# Substitutions in a nanobody modelled against a bacterial ABM domain-containing protein

A lone proline, with its rigid nonpolar ring, marked the helical surface on which a 125-residue nanobody (VHH) was modelled. The target was a bacterial ABM domain-containing protein. All structures and effects described here came from computational assessment of the interface, and none was measured experimentally.

Target sequence: MTITKRVTFIAKEGDEAKMKELLTAMVIPSKAEDGCILYDIYQYENNPRKFMAVETWRDEVALDGHKASAHYAVYKSSYEPFCDSKYSDELEILG

Starting nanobody sequence: QVQLQESGGGLVQAGGSLRLSCAASGHTSGIIFVGWFRQAPGKEREFVGAITWRIDVTSYADSVKDRFTISRDNAKNTVYLEMNNLKPEDTAVYYCAALVRYVTRGGRIYAIEYWGQGTQVTVSS

Backbone model:
Amino acid sequence: MTITKRVTFIAKEGDEAKMKELLTAMVIPSKAEDGCILYDIYQYENNPRKFMAVETWRDEVALDGHKASAHYAVYKSSYEPFCDSKYSDELEILG
Amino acid sequence: QVQLQESGGGLVQAGGSLRLSCAASGHTSGIIFVGWFRQAPGKEREFVGAITWRIDVTSYADSVKDRFTISRDNAKNTVYLEMNNLKPEDTAVYYCAALVRYVTRGGRIYAIEYWGQGTQVTVSS
Repeated sequence: MTITKRVTFIAKEGDEAKMKELLTAMVIPSKAEDGCILYDIYQYENNPRKFMAVETWRDEVALDGHKASAHYAVYKSSYEPFCDSKYSDELEILG
Repeated sequence: QVQLQESGGGLVQAGGSLRLSCAASGHTSGIIFVGWFRQAPGKEREFVGAITWRIDVTSYADSVKDRFTISRDNAKNTVYLEMNNLKPEDTAVYYCAALVRYVTRGGRIYAIEYWGQGTQVTVSS
């Protein structure tokens, strides 16, 4: 069955632009992956430090492929110095 | 299209140094990042480090932090991996990979991941 996740990032104060660039770089290559149904990243209008990714994958195999990708490895290794906190939720699609 | 060619691999004694190069040619204007990966016999390919193009942020796997340095030469479209204080466990085939953005005539944006053929690094004890 599909897998839907929400990931929230809070950038360190002053690192908003670096976090934005790193997260933006994930969008196009993630959308191009086989089994990617949805991959969108948002920055909050009233809090430039806060970002949210919403992603839906066709199945666990597709998500595993995402986590094995070069763009995922680069993002995963690069973002922490610019991030105060990150947390995620698994979601069920209601429509 | 983008072509990636690694070079600089070889045999080195433990504690020694090597510098690998990843030369990119073709549609290099769209590069988003260049990363280094390695694969030892019987193991899965693992991330070594990367450099992002627009903000010039370098990152490294914990196992190589403080020993390896990534830099680039913009004029040559070449990324370097400087490996110091090499250990036998660094023995692997080293690959570079690039993520490249394209825009079609209709304005659609897509990205393609390219990989080099690899260069062998062997660290003798």

Numbering ran sequentially along each chain and followed no antibody scheme. Each variant was compared with the parent sequence, meaning the best design at that point.

## 1. Ile109Tyr

The CDR3 substitution Ile109Tyr was predicted to be tolerated, performing about as well as the parent sequence. Tyrosine lay against target Ile28 as isoleucine had, so the larger ring found no new partner. Elsewhere, binder Ile32 and Thr52 gained packing with target Ala25 and Leu22, respectively, while binder Phe37 lost target Ala73. The substitution was not kept.

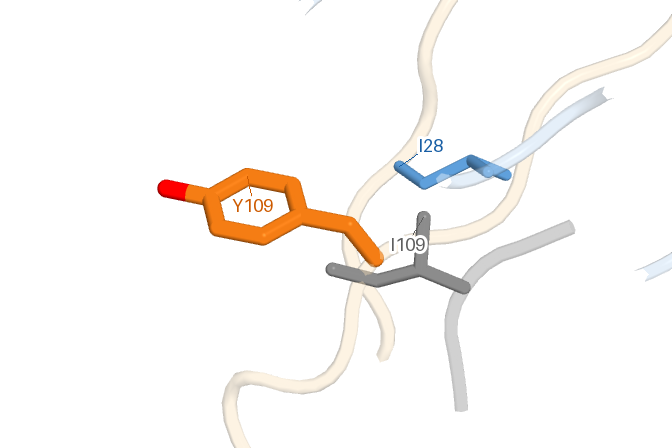
Ile109Tyr beside target Ile28, with the old side chain in gray, the new one in orange and the target in blue. In every panel, a dashed line is a polar contact in that particular model; some don't hold up in repeat predictions, and the text doesn't count them.

## 2. Leu99Tyr

Leu99Tyr, also in CDR3, was predicted to be severely damaging. Leucine had rested against the ring of target Pro29, a pairing of two nonpolar surfaces. With tyrosine, the nanobody could not be placed reliably on the target, perhaps because a long, rigid side chain with a polar tip did not fit there. Leucine was retained.

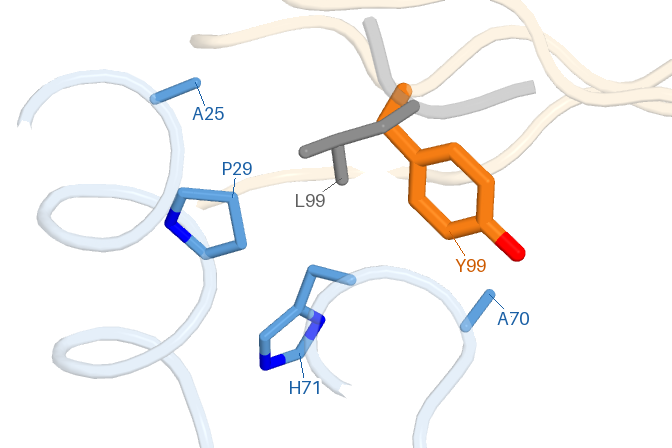
Leu99Tyr with target Ala25, Pro29, Ala70 and His71.

## 3. Phe33Asp

The predicted effect of Phe33Asp in CDR1 was strongly negative. The phenyl ring had covered target Ala70, His71 and Val74, and no dependable complex was obtained without it. Aspartate probably removed useful nonpolar surface while putting a charge where it would be costly to bury. The variant was discarded.

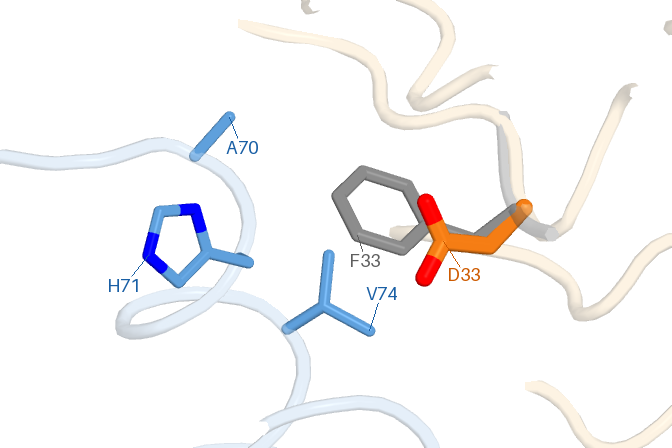
Phe33Asp, laid onto the pose of the parent sequence, with target Ala70, His71 and Val74.

## 4. Glu113Trp

Glu113Trp in CDR3 underperformed in silico by a wide margin and was dropped. Glutamate had formed a hydrogen bond to the backbone of target Ala70, whereas the variant had no well-defined binding mode. The bulky indole may have been unable to supply a polar contact with suitable geometry.

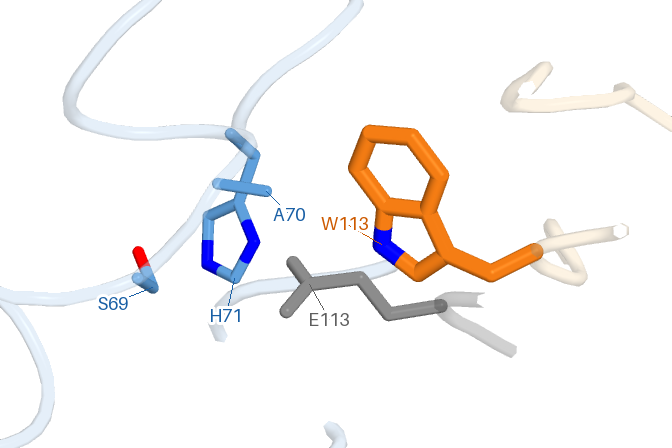
Glu113Trp near target Ser69, Ala70 and His71.

## 5. Ser59His

Predicted affinity fell sharply with Ser59His in CDR2. The binder's serine had nestled against target Ser77 and Ser78 and hydrogen bonded to both. Histidine left the placement of the nanobody uncertain, suggesting that its ring was too large for this close meeting of small polar residues. Serine stayed.

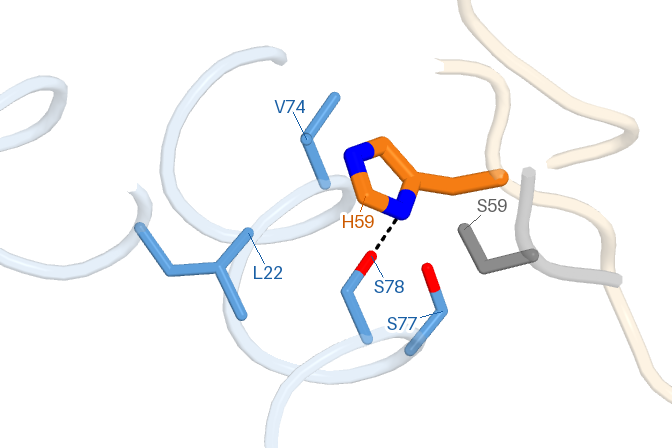
Ser59His among target Leu22, Val74, Ser77 and Ser78.

## 6. Glu113Tyr

Glu113Tyr had an essentially neutral predicted effect. In place of the hydrogen bond to the backbone of target Ala70, tyrosine leaned on that residue and hydrogen bonded to both the backbone and side chain of target His71. Binder Ile32 also reached target Ala25, but binder Phe33 and Phe37 lost their respective contacts with target Ala70 and Ala73.

The gains and losses appeared to cancel, and the parent sequence was unchanged. A negative charge was evidently dispensable here, and the contrast with tryptophan suggested that a well-placed polar group mattered more.

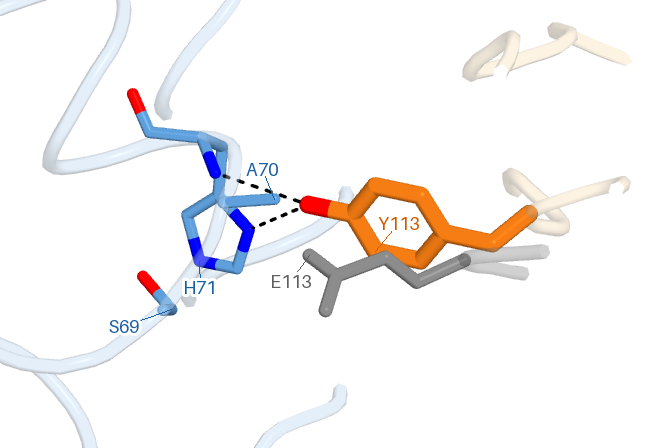
Glu113Tyr near target Ser69, Ala70 and His71.

## 7. Arg101Pro

Arg101Pro in CDR3 was expected to hurt considerably and was rejected. Arginine had only grazed target Ile28, so losing that contact hardly explained why the variant gave no reliable complex. Proline restricts backbone geometry and lacks an amide hydrogen, and it may have distorted the loop that presented binder Leu99, Ile109 and Ala111.

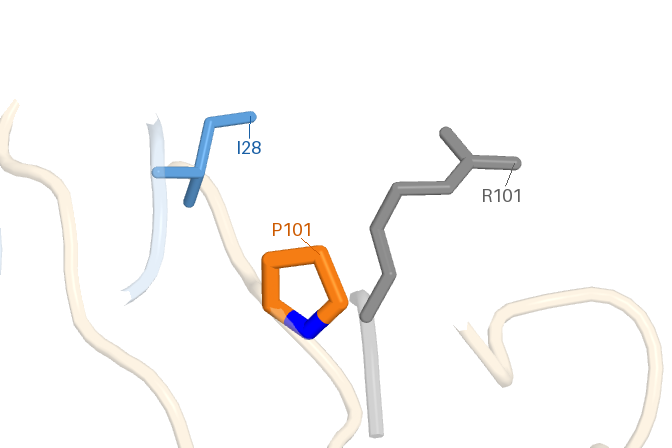
Arg101Pro beside target Ile28.

## 8. Leu99Ile

Leu99Ile underperformed the parent sequence in silico and was not adopted. Isoleucine still met target Pro29, and binder Ile32 gained contacts with target Ala25, Ile28 and Pro29. In CDR2, however, Ile55 lost target Leu22, and Ser59 lost both its hydrogen bond and its packing with target Ser77. Branching nearer the backbone may have shifted the nanobody at the expense of CDR2. Taken with the tyrosine result, this pointed to a preference for the particular shape of leucine.

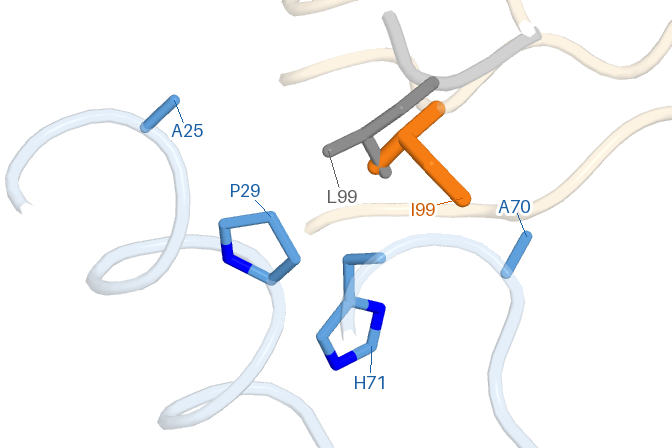
Leu99Ile with target Ala25, Pro29, Ala70 and His71.

## 9. Glu113Ile

Glu113Ile was predicted to be highly damaging, and glutamate was kept. No trustworthy arrangement of the two chains emerged. Unlike glutamate and tyrosine, isoleucine has no side-chain group for hydrogen bonding, which fitted the idea that this position benefited from a polar link to target Ala70 or His71.

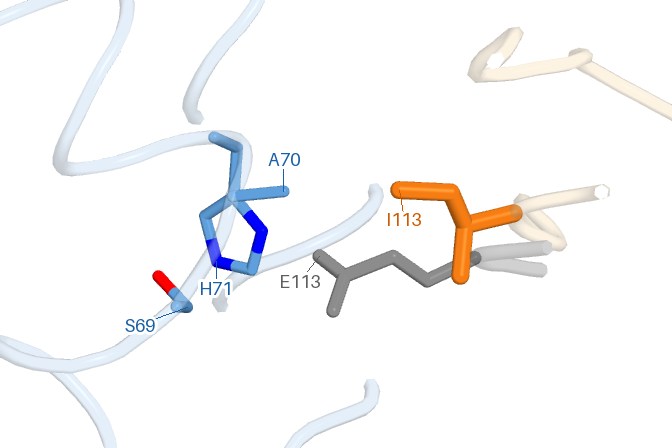
Glu113Ile near target Ser69, Ala70 and His71.

## 10. Ser59Thr

The predicted effect of Ser59Thr was negative. Threonine remained in contact with target Ser77 and Ser78, but the original hydrogen bonds gave way to a bond with the backbone of Ser77. Its extra methyl group probably turned the hydroxyl away from the orientation that serine had adopted. The variant was set aside.

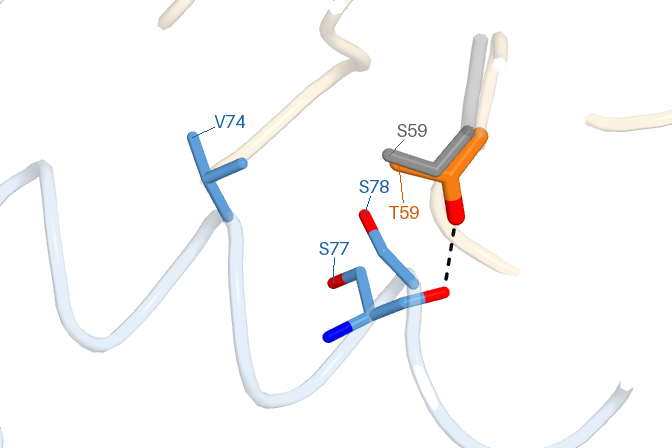
Ser59Thr with target Val74, Ser77 and Ser78.

## 11. Ser59Gln

With Ser59Gln, predicted affinity fell steeply, and the parent sequence stood. The variant could not be positioned with any certainty. Glutamine can both donate and accept hydrogen bonds, but its amide presumably extended too far to pair with target Ser77 and Ser78 across so short a gap.

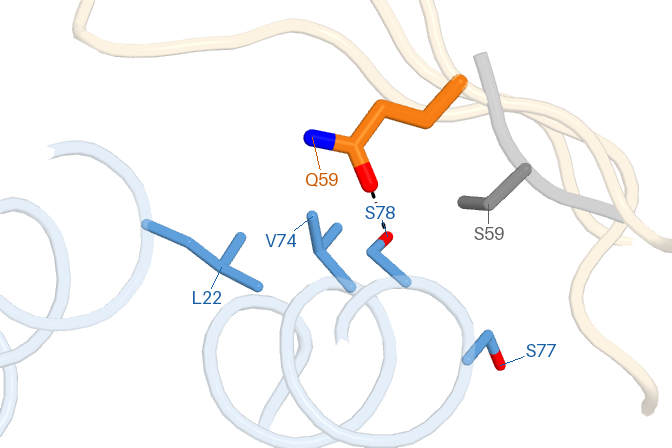
Ser59Gln among target Leu22, Val74, Ser77 and Ser78.

## 12. Arg101Lys

Arg101Lys was predicted to be tolerated, with no clear gain, and was not carried forward. Lysine made no persistent contact with the target, so the faint contact between arginine and target Ile28 seemed to contribute little. This supported a backbone explanation for the earlier proline result.

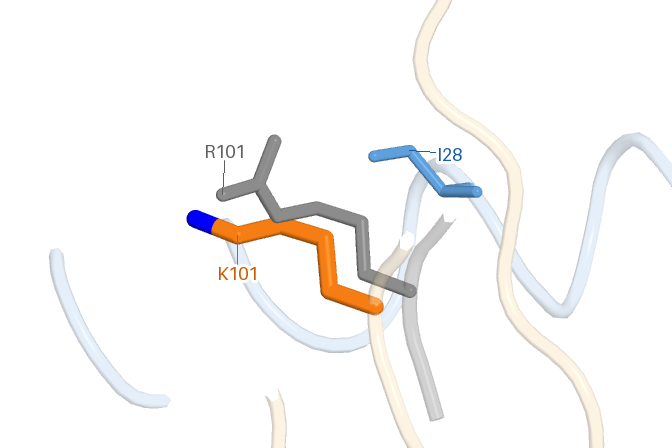
Arg101Lys beside target Ile28.

## 13. Ser59Tyr

Ser59Tyr greatly underperformed in silico and was discarded. Like histidine and glutamine, tyrosine yielded no credible binding geometry. Its hydroxyl, at the far end of a ring, was unlikely to reproduce the bonds to target Ser77 and Ser78. Every replacement tried here was larger than serine and fared worse, which implied a tight limit on space.

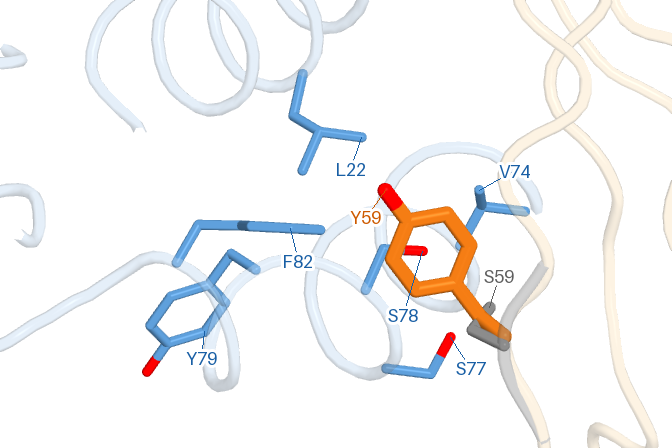
Ser59Tyr, laid onto the pose of the parent sequence, with target Leu22, Val74, Ser77, Ser78, Tyr79 and Phe82.

## 14. Ile55Ser

Ile55Ser in CDR2 was expected to hurt. Isoleucine had lain across target Glu21 and Leu22, and serine exchanged that packing for a hydrogen bond to Glu21. Binder Phe37 also lost target Ala73. The new bond, which would compete with water, apparently did not repay the loss of nonpolar contact, and isoleucine was retained.

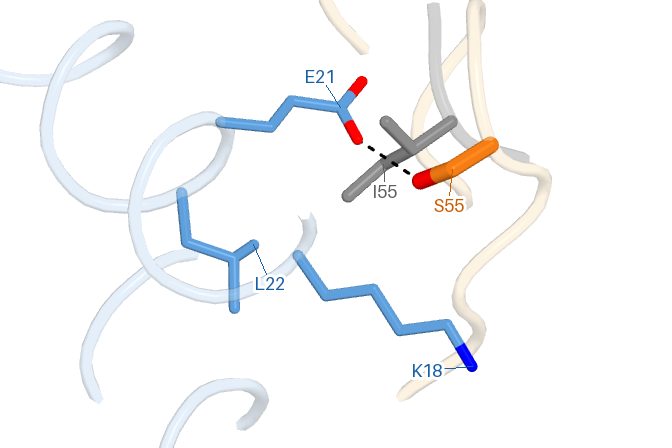
Ile55Ser with target Lys18, Glu21 and Leu22.

## 15. Val57Ile

Predicted affinity fell with Val57Ile in CDR2. Valine had contacted target Phe82, and isoleucine additionally reached target Lys18 and Leu22, but neighboring binder Ile55 lost its own contact with Leu22. The two isoleucines may have competed for the same space, so that a longer reach at one position came at a cost to the other. Valine stayed.

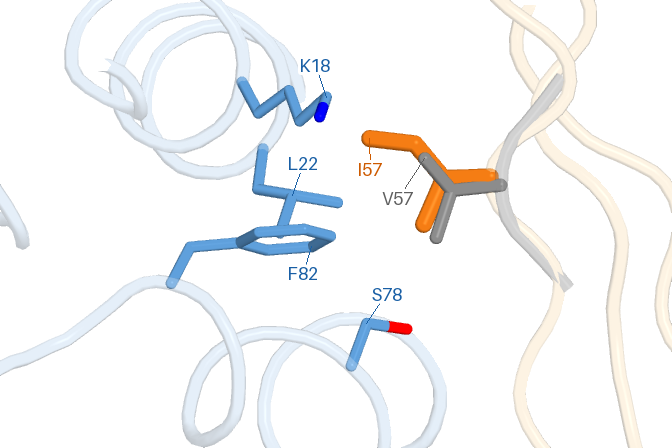
Val57Ile among target Lys18, Leu22, Ser78 and Phe82.

## 16. Ala111Met

Ala111Met in CDR3 was predicted to be strongly advantageous. Alanine had reached only target Pro29, whereas methionine spanned both Ile28 and Pro29. Its flexible, unbranched side chain probably followed the contour of this nonpolar patch and covered surface that a methyl group had left open. Binder Ser59 lost its packing with target Ser78, but not its hydrogen bonds. This variant became the parent sequence.

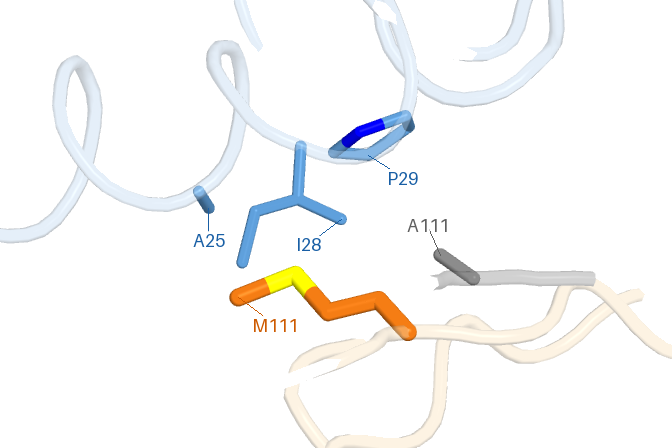
Ala111Met with target Ala25, Ile28 and Pro29.

## 17. Ile109Tyr in the Ala111Met background

Ile109Tyr had a negative predicted effect in the new parent sequence and was not kept. Either side chain again contacted target Ile28, so the contacts did not explain the decline. With binder Met111 now also on Ile28, there may have been less room for a ring that had earlier been tolerated.

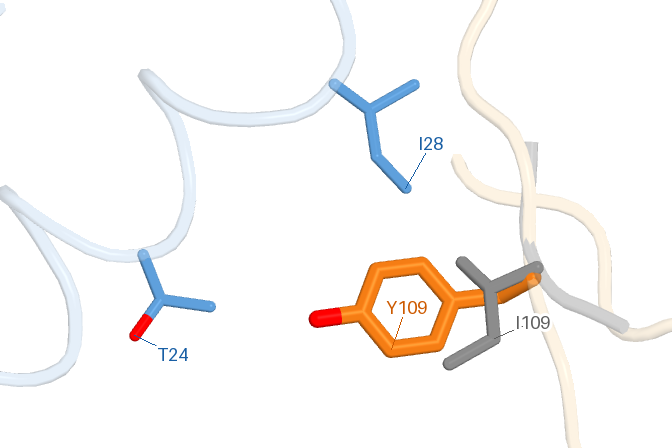
Ile109Tyr beside target Thr24 and Ile28.

## 18. Thr52Asp

Thr52Asp in CDR2 was predicted to be damaging. Threonine had brushed target Leu22, Val74 and Ser78, and aspartate kept only a marginal contact with Leu22. A carboxylate was probably ill suited to these largely nonpolar surroundings. Although binder Glu113 gained a hydrogen bond to target His71, the variant was dropped.

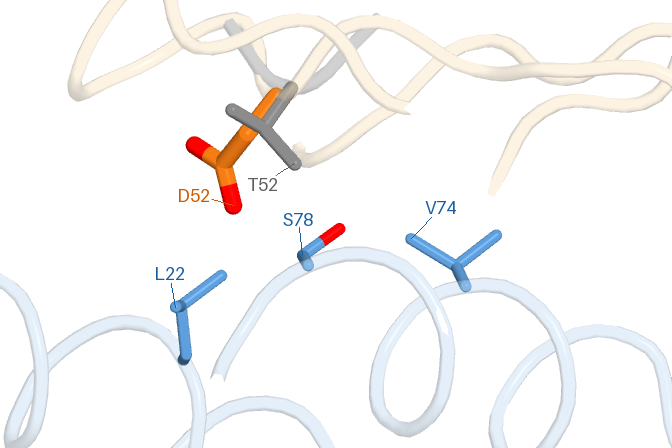
Thr52Asp with target Leu22, Val74 and Ser78.

## 19. Thr52Trp

Thr52Trp outperformed the parent sequence in silico. Where threonine had made only glancing contacts, tryptophan settled against target Glu21, Leu22, Ala25, Val74 and Ser78 and hydrogen bonded to Ser78. The indole appeared to fill an underused space between two helical segments, offering both a broad nonpolar face and a hydrogen bond donor. Binder Leu99 gained contact with target Ala25, while binder Phe37 lost target Ala73. The substitution was carried forward.

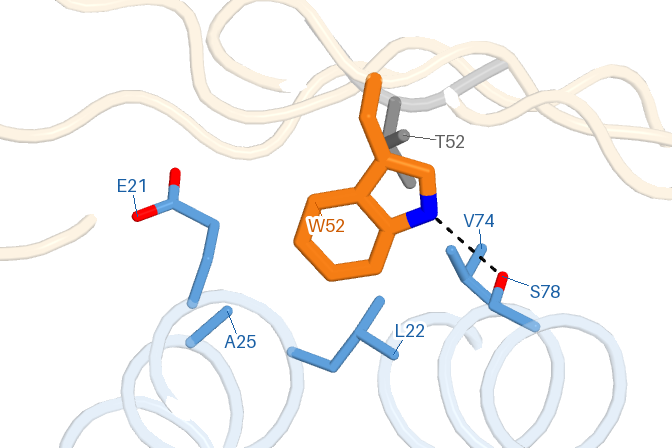
Thr52Trp among target Glu21, Leu22, Ala25, Val74 and Ser78.

## Final design

The best design was Thr52Trp + Ala111Met. It far outperformed the starting nanobody in silico, and its interface was predicted with confidence.

Final nanobody sequence: QVQLQESGGGLVQAGGSLRLSCAASGHTSGIIFVGWFRQAPGKEREFVGAIWWRIDVTSYADSVKDRFTISRDNAKNTVYLEMNNLKPEDTAVYYCAALVRYVTRGGRIYMIEYWGQGTQVTVSS

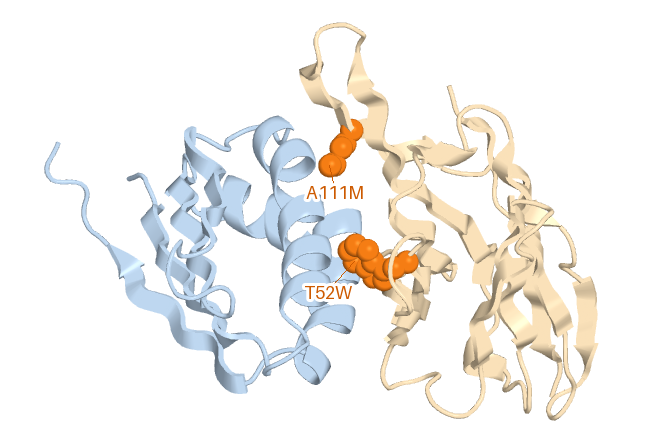
The whole final complex, with the target in pale blue, the binder in pale orange and the side chains of Thr52Trp + Ala111Met as orange spheres.

## What the predictions favored

The predictions favored fuller nonpolar coverage where the starting side chains had fallen short. Binder position 111 benefited from a long, flexible methionine over target Ile28 and Pro29, flanked by binder Leu99 and Ile109. Position 52 benefited from a large aromatic residue that bridged target Leu22 and Val74 and hydrogen bonded to Ser78.

Other aromatic residues covered the target helix around Val74. In the final model, binder Phe33 met His71 and Val74, framework Phe47 met Ala73, Val74 and Ser77, and framework Phe37 and Trp115 met Ala70, although only Phe33 among these was varied. In CDR2, aliphatic residues of the existing size were preferred, with Ile55 on target Lys18, Glu21 and Leu22, and Val57 on target Phe82.

Among polar contacts, the clearest preference was for a small serine at binder position 59, opposite target Ser77 and Ser78. Binder Arg54 kept a salt bridge to target Glu21, but its importance was not tested. Position 113 accepted glutamate or tyrosine, both able to hydrogen bond near target Ala70 and His71, although Glu113 was not among the contacts of the final model.

The predictions argued against enlarging binder residues 57 or 59, reshaping Leu99, trading Ile55 for a small polar residue, and placing aspartate at 33 or 52. They also disfavored proline at 101, tryptophan or isoleucine at 113 and, once Met111 was present, tyrosine at 109.